The target was a c-type cytochrome from Sphingobacterium, possibly a single domain of it: MTVLNVSYTNFSKALFETKCSSCHATGRSASGRWTFSGYISVKDNIAKINNAVLVTKSMPLGSSLSAKEIELLDAWIKRNSPEN

The starting antibody Fv, its heavy (H:) and light (L:) chains each numbered sequentially, was: VH: QVQLVQSGAEVKKPGASVKVSCKASGYTFTDALIHWVRQAPGQGLEWMGTIHPYNGRTNYAQKFQGRVSMTRDTSTSTVYMELSSLRYEDTAVYYCARKGLWFLAPPGDTPIDGLDYWGQGTLVTVSS VL: QSVLTQPASVSGSPGQSITISCTGTSSDVEGYGFVSWYQQHPGKAPKLMIYEDSKRASGVSSRFSGSKSGNTASLTISGLQAEDEADYYCFSWFRDGYGVFGGGTKLTVL

In silico complex, binder last:
């Protein structure tokens, strides 16, 4: 995928599974505030996700995004976060 | 009740360093960012940088890059800001302030994505 | 390019409404994050008034409201009172974890 065709299905789903699920999946330590459970749970909170991950860099806690992951996540959000 | 208590006023000579402490209480220390903000006499607020107490990551304003160091001690819930190579224009009140982290807040909390609690300020005077 | 511009001063009479603007200098408008607003009385630490563009902090009067459109945020104070006379600062994140304050606006209540 590229910055022109990046989607939840081809990129962001795997990113959130890798970076966010350990704390935010159902039943995990931080899931009470926000649960990663699929596209809708991400889309409904996209402004908070953008703020924490790209703007303030306050998340994730234990890992970081690569320069390519940052580029693709930013492009996806700027394309209005398409599912497909 | 969230409280940030800073160390006392300092008088320093040009070229010296100063280290200001900020002790946090009333919340889980690693669940919020700490910002450092200064204000020269008669001037506006100037953002210096942040430290994330969970992992120690810092972000510094370009103006201070190379002169500022922010650290934390999780065992005492204390952050430190050290400014080196002091100049007369570094005379200011230095504040620490807390920013809540939405993704870490307990479900019943209303986390504040803003600087909701401030220390009392620490006056640093640089004079010869 | 990460500078936030505020008017140096604004004034109003008791009971009036005023608006303080906060405008980002413009090359990457999408790099700006949530805006917050701070009130500072002389000799005191700043107090958070508005966060996330438009949400009031706890204990802040409903006379204070915030909004954002494009690269300009606005703080509106309705029903001006003498105690509203203070300095007001906007703050925004700019991408990569950096913050910036506006230059501040002195509000005078005549």

All structures and binding effects here came from computation, and none was measured.

We began with H:Arg57 to Gly, H:Leu104 to Phe, H:Thr110 to Ala and L:Phe34 to Trp. The arginine had hydrogen-bonded to the backbone of target Pro60 and Ser63, the leucine lay against Met59 and Leu61, the threonine had no lasting contact, and the phenylalanine covered Ala47 and Asn51. Together, the mutations appeared to impair predicted binding. No reliable pose emerged, so none could be singled out, and the starting design remained the running best.

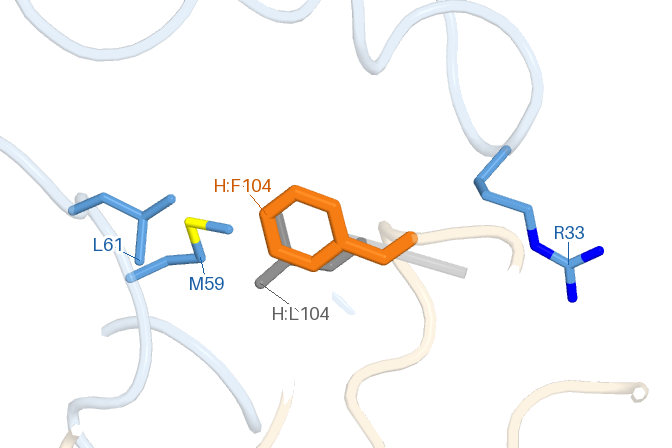
H:Leu104 to Phe near Arg33, Met59 and Leu61, with the old side chain gray, the new one orange and target residues blue. Each close-up shows one of several predicted models, with close polar atoms joined by dashes; the text counts only contacts that most of the models share.

Next came H:Leu101 to Phe, L:Gly31 to Asn, L:Trp93 to Gly and L:Asp96 to Asn. The leucine had touched Ser58, the glycine grazed Val55, and the tryptophan covered Val55 and Thr56. The aspartate paired with Lys57 and made backbone bonds to Leu54 and Val55. The predicted outlook was positive, and all four were carried forward. H:Phe101 also reached Leu61, L:Asn31 hydrogen-bonded to Lys78, and L:Arg95 gained Asn50 and Leu54. Those gains perhaps outweighed the lost tryptophan packing and the reduction of position 96 to its Leu54 bond.

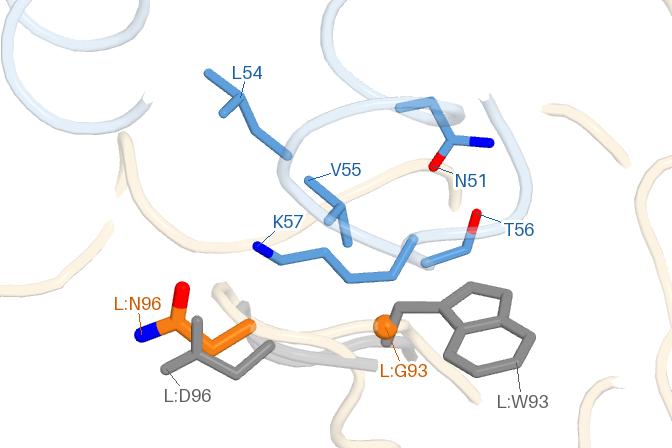
L:Asp96 to Asn and L:Trp93 to Gly beside Leu54, Val55, Thr56 and Lys57.

We then changed H:Phe101, resting on Ser58 and Leu61, to Trp. One would expect this variant to bind more weakly than the running best, and it was dropped. The indole added Met59 and a hydrogen bond to Ser58, but L:Asn31 lost Lys78. The larger ring may have shifted the antibody.

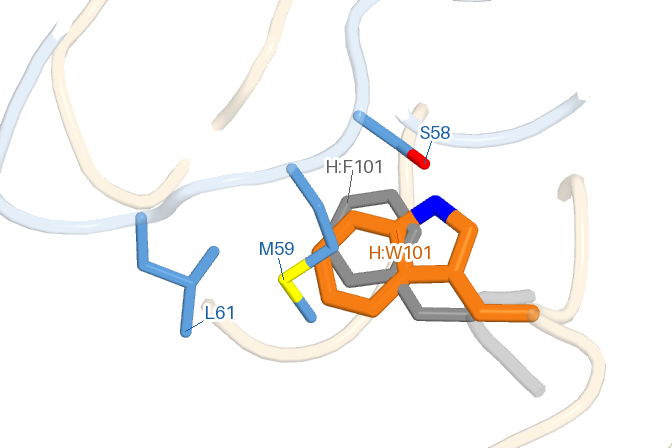
H:Phe101 to Trp with Ser58, Met59 and Leu61.

Another variant combined H:Tyr54 to Phe, H:Trp102 to Tyr, L:Arg95 to Lys and L:Asn96 to Gln. The tyrosine had touched Leu61, and the tryptophan Arg33, Trp34 and Lys48. The arginine contacted Asn50 and Leu54 and paired with Asp74, while the asparagine bonded to Leu54. Predicted recognition was intact but no better, so the running best stayed. Leu61 packing and the Asp74 salt bridge survived, H:Tyr102 traded Trp34 for a bond to the Arg33 backbone, and L:Gln96 bonded to Lys57 instead. Similar chemistry probably served similar roles.

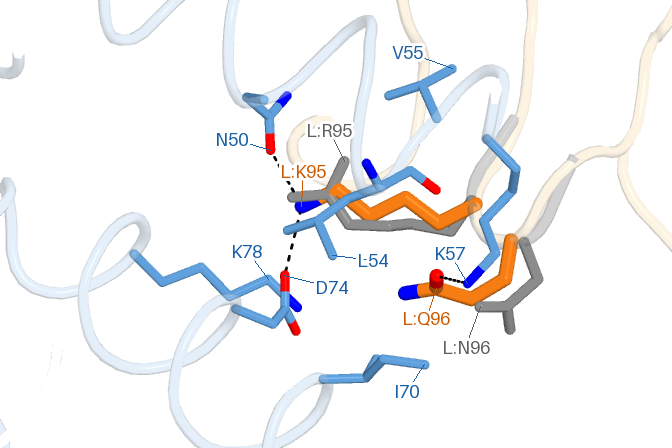
L:Arg95 to Lys and L:Asn96 to Gln near Asn50, Leu54, Lys57 and Asp74.

L:Phe94, which only brushed Val55, was changed to Asp. This appeared to impair predicted binding severely and was discarded. No dependable pose remained. So faint a contact could hardly explain that, but the ring may have supported its own loop.

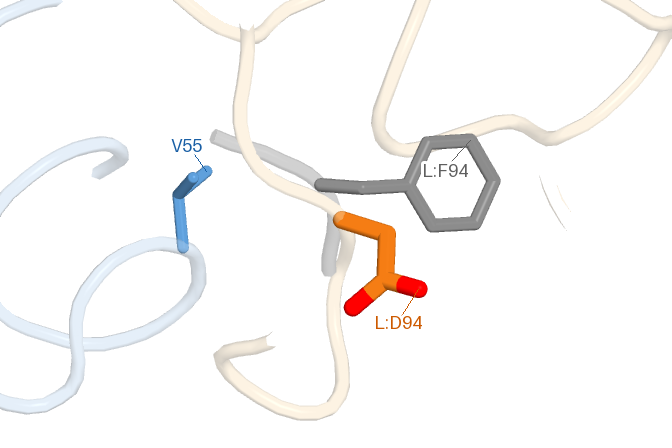
L:Phe94 to Asp near Val55.

Then we took H:Leu33, which lay against Ser58, to Val. The computed outlook was negative, and leucine stayed. The model found no convincing pose; possibly the shorter side chain could not reach the target loop.

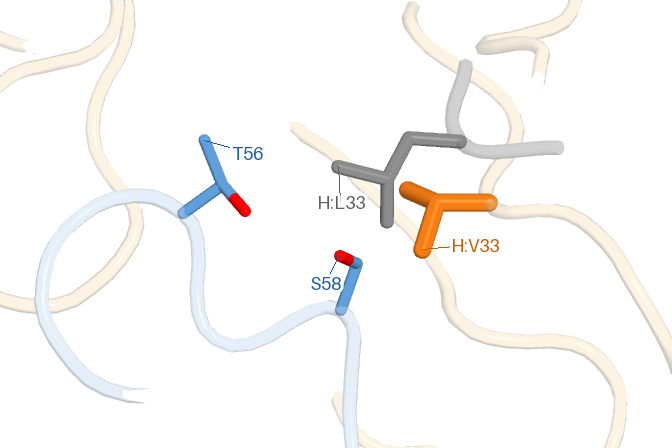
H:Leu33 to Val beside Thr56 and Ser58.

In the third heavy-chain loop, we combined H:Phe101 to Tyr, H:Ala105 to Trp, H:Asp109 to Ser and H:Pro111 to Ile. The phenylalanine had contacted Ser58 and Leu61, while the others met Arg33, through a glancing touch, a backbone bond and packing, respectively. One would expect weaker binding from this variant, and we left it behind. H:Tyr101 added Met59, but the other three lost Arg33, H:Trp102 lost Trp34 and H:Phe103 lost His24. Despite some gains elsewhere, the loop seemed less well seated.

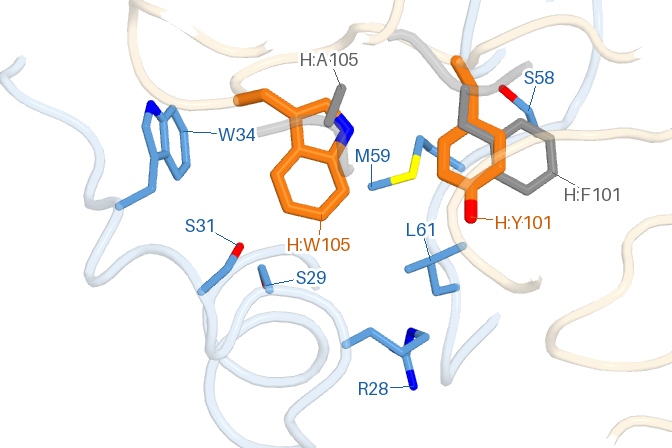
H:Phe101 to Tyr and H:Ala105 to Trp with Trp34, Ser58, Met59 and Leu61.

We next tried H:Phe101 to Leu, L:Asn31 to Asp, L:Lys55 to Glu and L:Gly97 to Ile. The phenylalanine had touched Ser58 and Leu61, the asparagine bonded to Lys78, the lysine had no persistent partner, and the glycine made a backbone bond to Val55. Modelled recognition was poorer, and the set was dropped. H:Leu101 scarcely reached Ser58, and the backbone bonds to Leu54 and Val55 disappeared. L:Asp31 paired with Lys78 but sat near the like-charged Asp74. Any of these losses, or that repulsion, could have contributed.

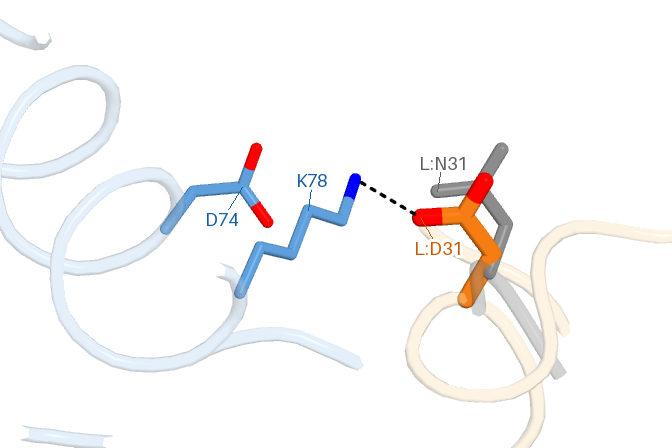
L:Asn31 to Asp with Asp74 and Lys78.

H:Pro53, which had no stable contact with the target, became Leu. This appeared to improve predicted binding and gave a new running best. The leucine made no stable contact either, and H:Leu104 lost Met59, so the contacts did not explain the gain. An effect on the loop carrying H:His52 was one possibility.

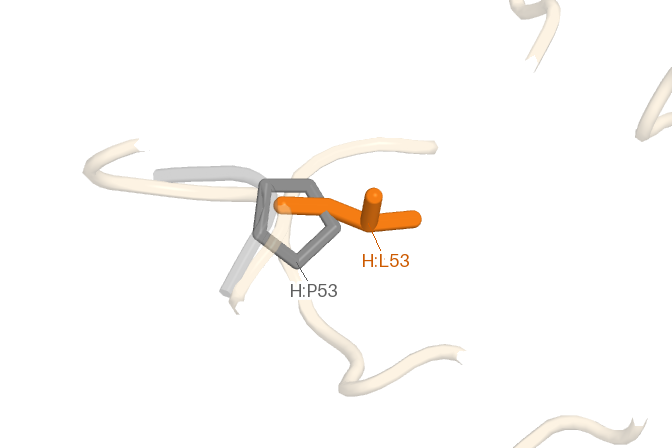
H:Pro53 to Leu, with no target residue close enough to draw.

We turned to H:Pro111, lying against Arg33, and made it Glu. The predicted outlook was neutral, so proline stayed. Despite its opposite charge, the glutamate only skimmed Arg33, suggesting that this packing contributed little.

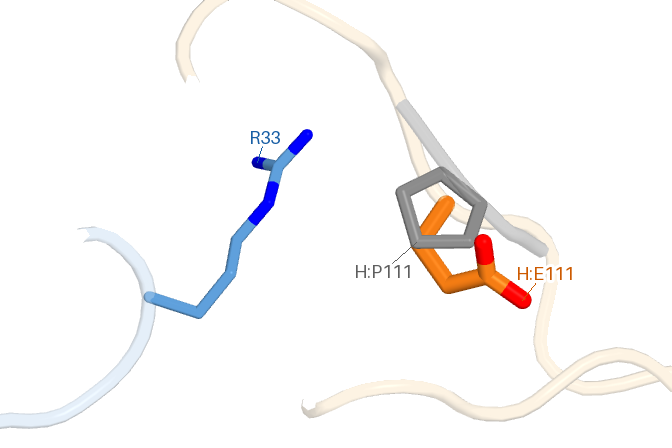
H:Pro111 to Glu beside Arg33.

Nearby, H:Asp109, whose backbone bonded to Arg33, became Arg. One would expect this variant to bind about as tightly as the running best, which we kept. The bond survived, plausibly because it did not depend on the side chain. H:Ala105 and H:Pro106 gained backbone bonds to Arg33, while L:Asp28 lost Lys78 and L:Glu30 lost Asn50.

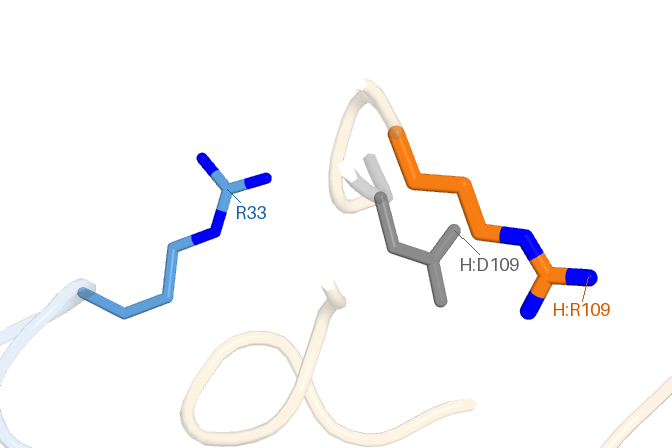
H:Asp109 to Arg beside Arg33.

H:His52 had rested on Ser58 and hydrogen-bonded to its backbone, and we changed it to Phe. Predicted recognition was far poorer, and histidine stayed. No credible pose was found. Phenylalanine is larger and lacks the ring nitrogens needed for that bond, which likely mattered here.

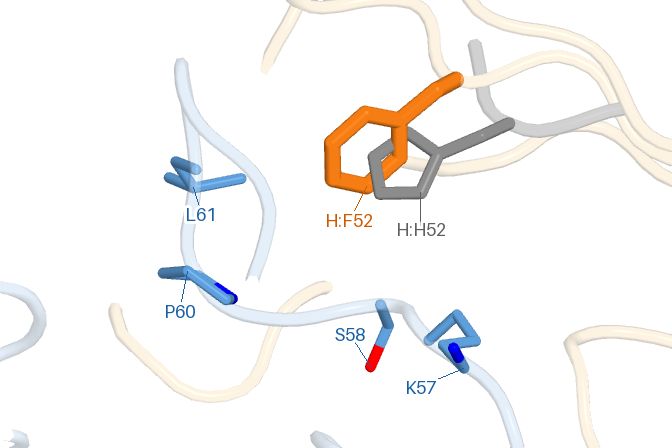
H:His52 to Phe near Lys57, Ser58, Pro60 and Leu61.

Then H:Leu104, now touching only Leu61, became Ile. This appeared to improve computed binding and entered the running best. Isoleucine reached both Met59 and Leu61, H:Trp102 regained Arg33, and L:Glu52 paired with Lys48, although L:Asp28 lost Lys78 and L:Glu30 lost Asn50. Branching closer to the backbone may have fitted this hydrophobic patch better.

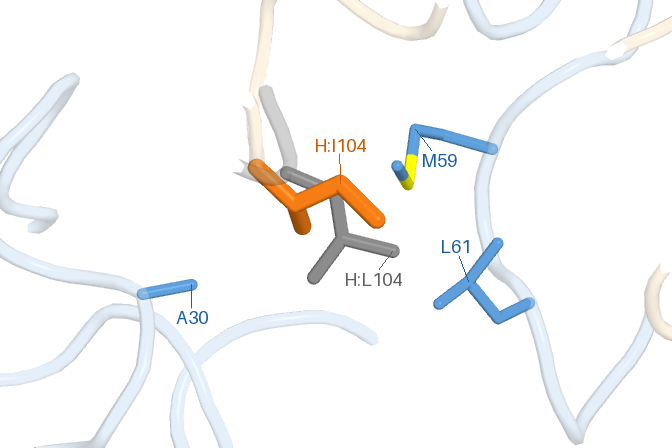
H:Leu104 to Ile with Ala30, Met59 and Leu61.

We changed H:Asp113, hydrogen-bonded to Asn51, to Asn. The predicted outlook was strongly negative, and aspartate was retained. The amide hardly met Asn51, and the salt bridge between L:Glu52 and Lys48 disappeared. With the size almost unchanged, the site probably needed the carboxylate's charge or its two acceptor oxygens.

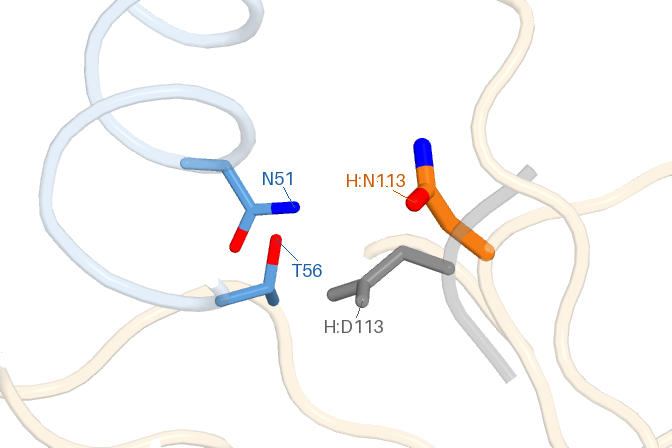
H:Asp113 to Asn near Asn51 and Thr56.

H:Pro107, by then without a consistent target contact, became Trp. One would expect much weaker binding than with the running best, and we kept proline. Tryptophan merely grazed Ser29, L:Phe34 gained a backbone bond to Asn51, and L:Glu52 again lost Lys48. Proline's rigidity may have shaped the loop, or the added bulk may have displaced it.

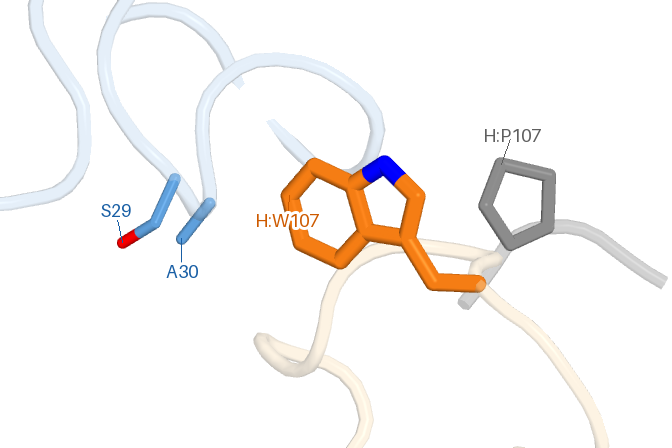
H:Pro107 to Trp near Ser29 and Ala30, with the old binder laid onto the new pose.

L:Asn96, joined backbone to backbone with Leu54, was changed to Ser. Modelled recognition was poorer, so asparagine stayed. The bond persisted, leaving the decline unexplained by the contacts.

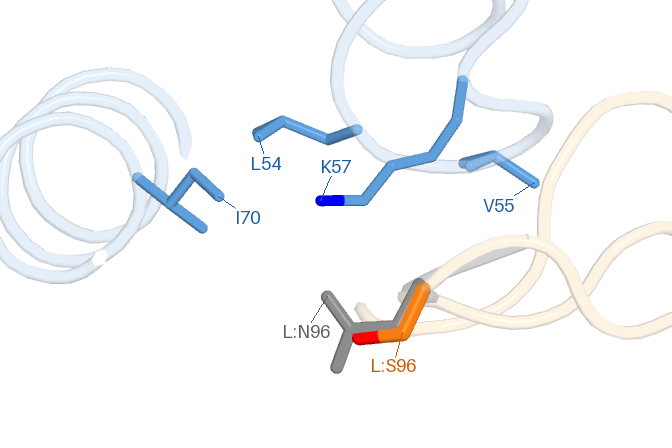
L:Asn96 to Ser beside Leu54, Val55, Lys57 and Ile70.

We also combined H:Tyr54 to Ile, H:Arg57 to Gln, H:Ala105 to Gln and L:Phe34 to Thr. The tyrosine had touched Leu61, the arginine sat near the target's like-charged Lys57, the alanine brushed Arg33, and the phenylalanine covered Ala47, Lys48 and Asn51. The set appeared to impair predicted binding greatly and was dropped. No trustworthy pose remained. Losing two aromatic contacts was a plausible cause, though neither was tested alone.

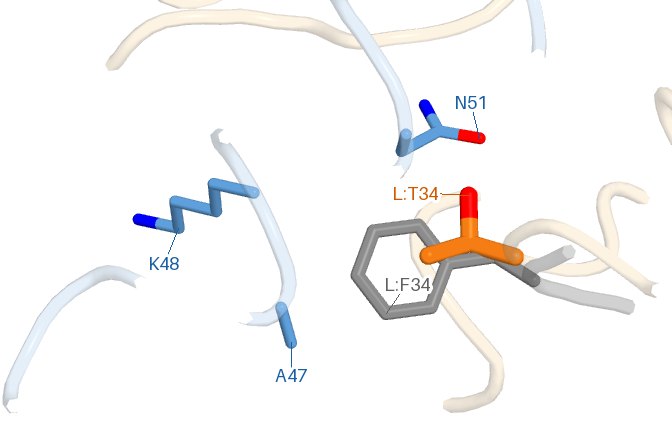
L:Phe34 to Thr with Ala47, Lys48 and Asn51.

The best design overall carried H:Leu53, H:Phe101, H:Ile104, L:Asn31, L:Gly93 and L:Asn96. It was predicted to bind far better than the start, with moderate confidence in its interface: VH: QVQLVQSGAEVKKPGASVKVSCKASGYTFTDALIHWVRQAPGQGLEWMGTIHLYNGRTNYAQKFQGRVSMTRDTSTSTVYMELSSLRYEDTAVYYCARKGFWFIAPPGDTPIDGLDYWGQGTLVTVSS VL: QSVLTQPASVSGSPGQSITISCTGTSSDVENYGFVSWYQQHPGKAPKLMIYEDSKRASGVSSRFSGSKSGNTASLTISGLQAEDEADYYCFSGFRNGYGVFGGGTKLTVL

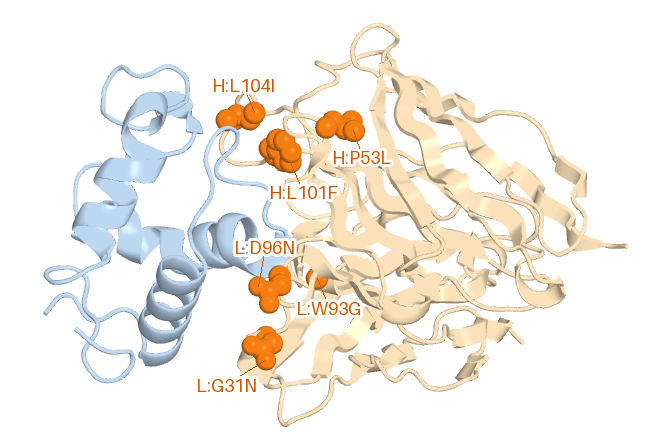
The final complex, target pale blue and binder pale orange, with side chains that differ from the start as orange spheres.

So what did this target want? The predictions favored a hydrophobic center, with Phe over Trp at H:101 and Ile over Leu at H:104, both against Met59 and Leu61. Beside them, H:Trp102 covered Arg33, Trp34 and Lys48, and H:Phe103, never varied, nestled among His24, Trp34, Lys48, Ile49, Ala52 and Met59. Aromatic rings at H:54 and L:34 flanked this center.

Around it, the predictions favored specific polar partners: H:His52 for the Ser58 backbone and H:Asp113 for Asn51. The best model also placed L:Glu52 against Lys48, a positive side chain at L:95 against Asp74, L:Asn31 against Lys78, and the backbones of L:Asn96 and L:Gly97 against Leu54 and Val55. H:109 and H:111 each tolerated a change in charge.

The predictions argued against removing the polar ring at H:52 or the carboxylate at H:113, and against shortening H:Leu33 or L:Asn96. They also cautioned against treating residues with little target contact as free to change: Leu was favored at H:53, but Asp at L:94 and Trp at H:107 were among the most damaging mutations.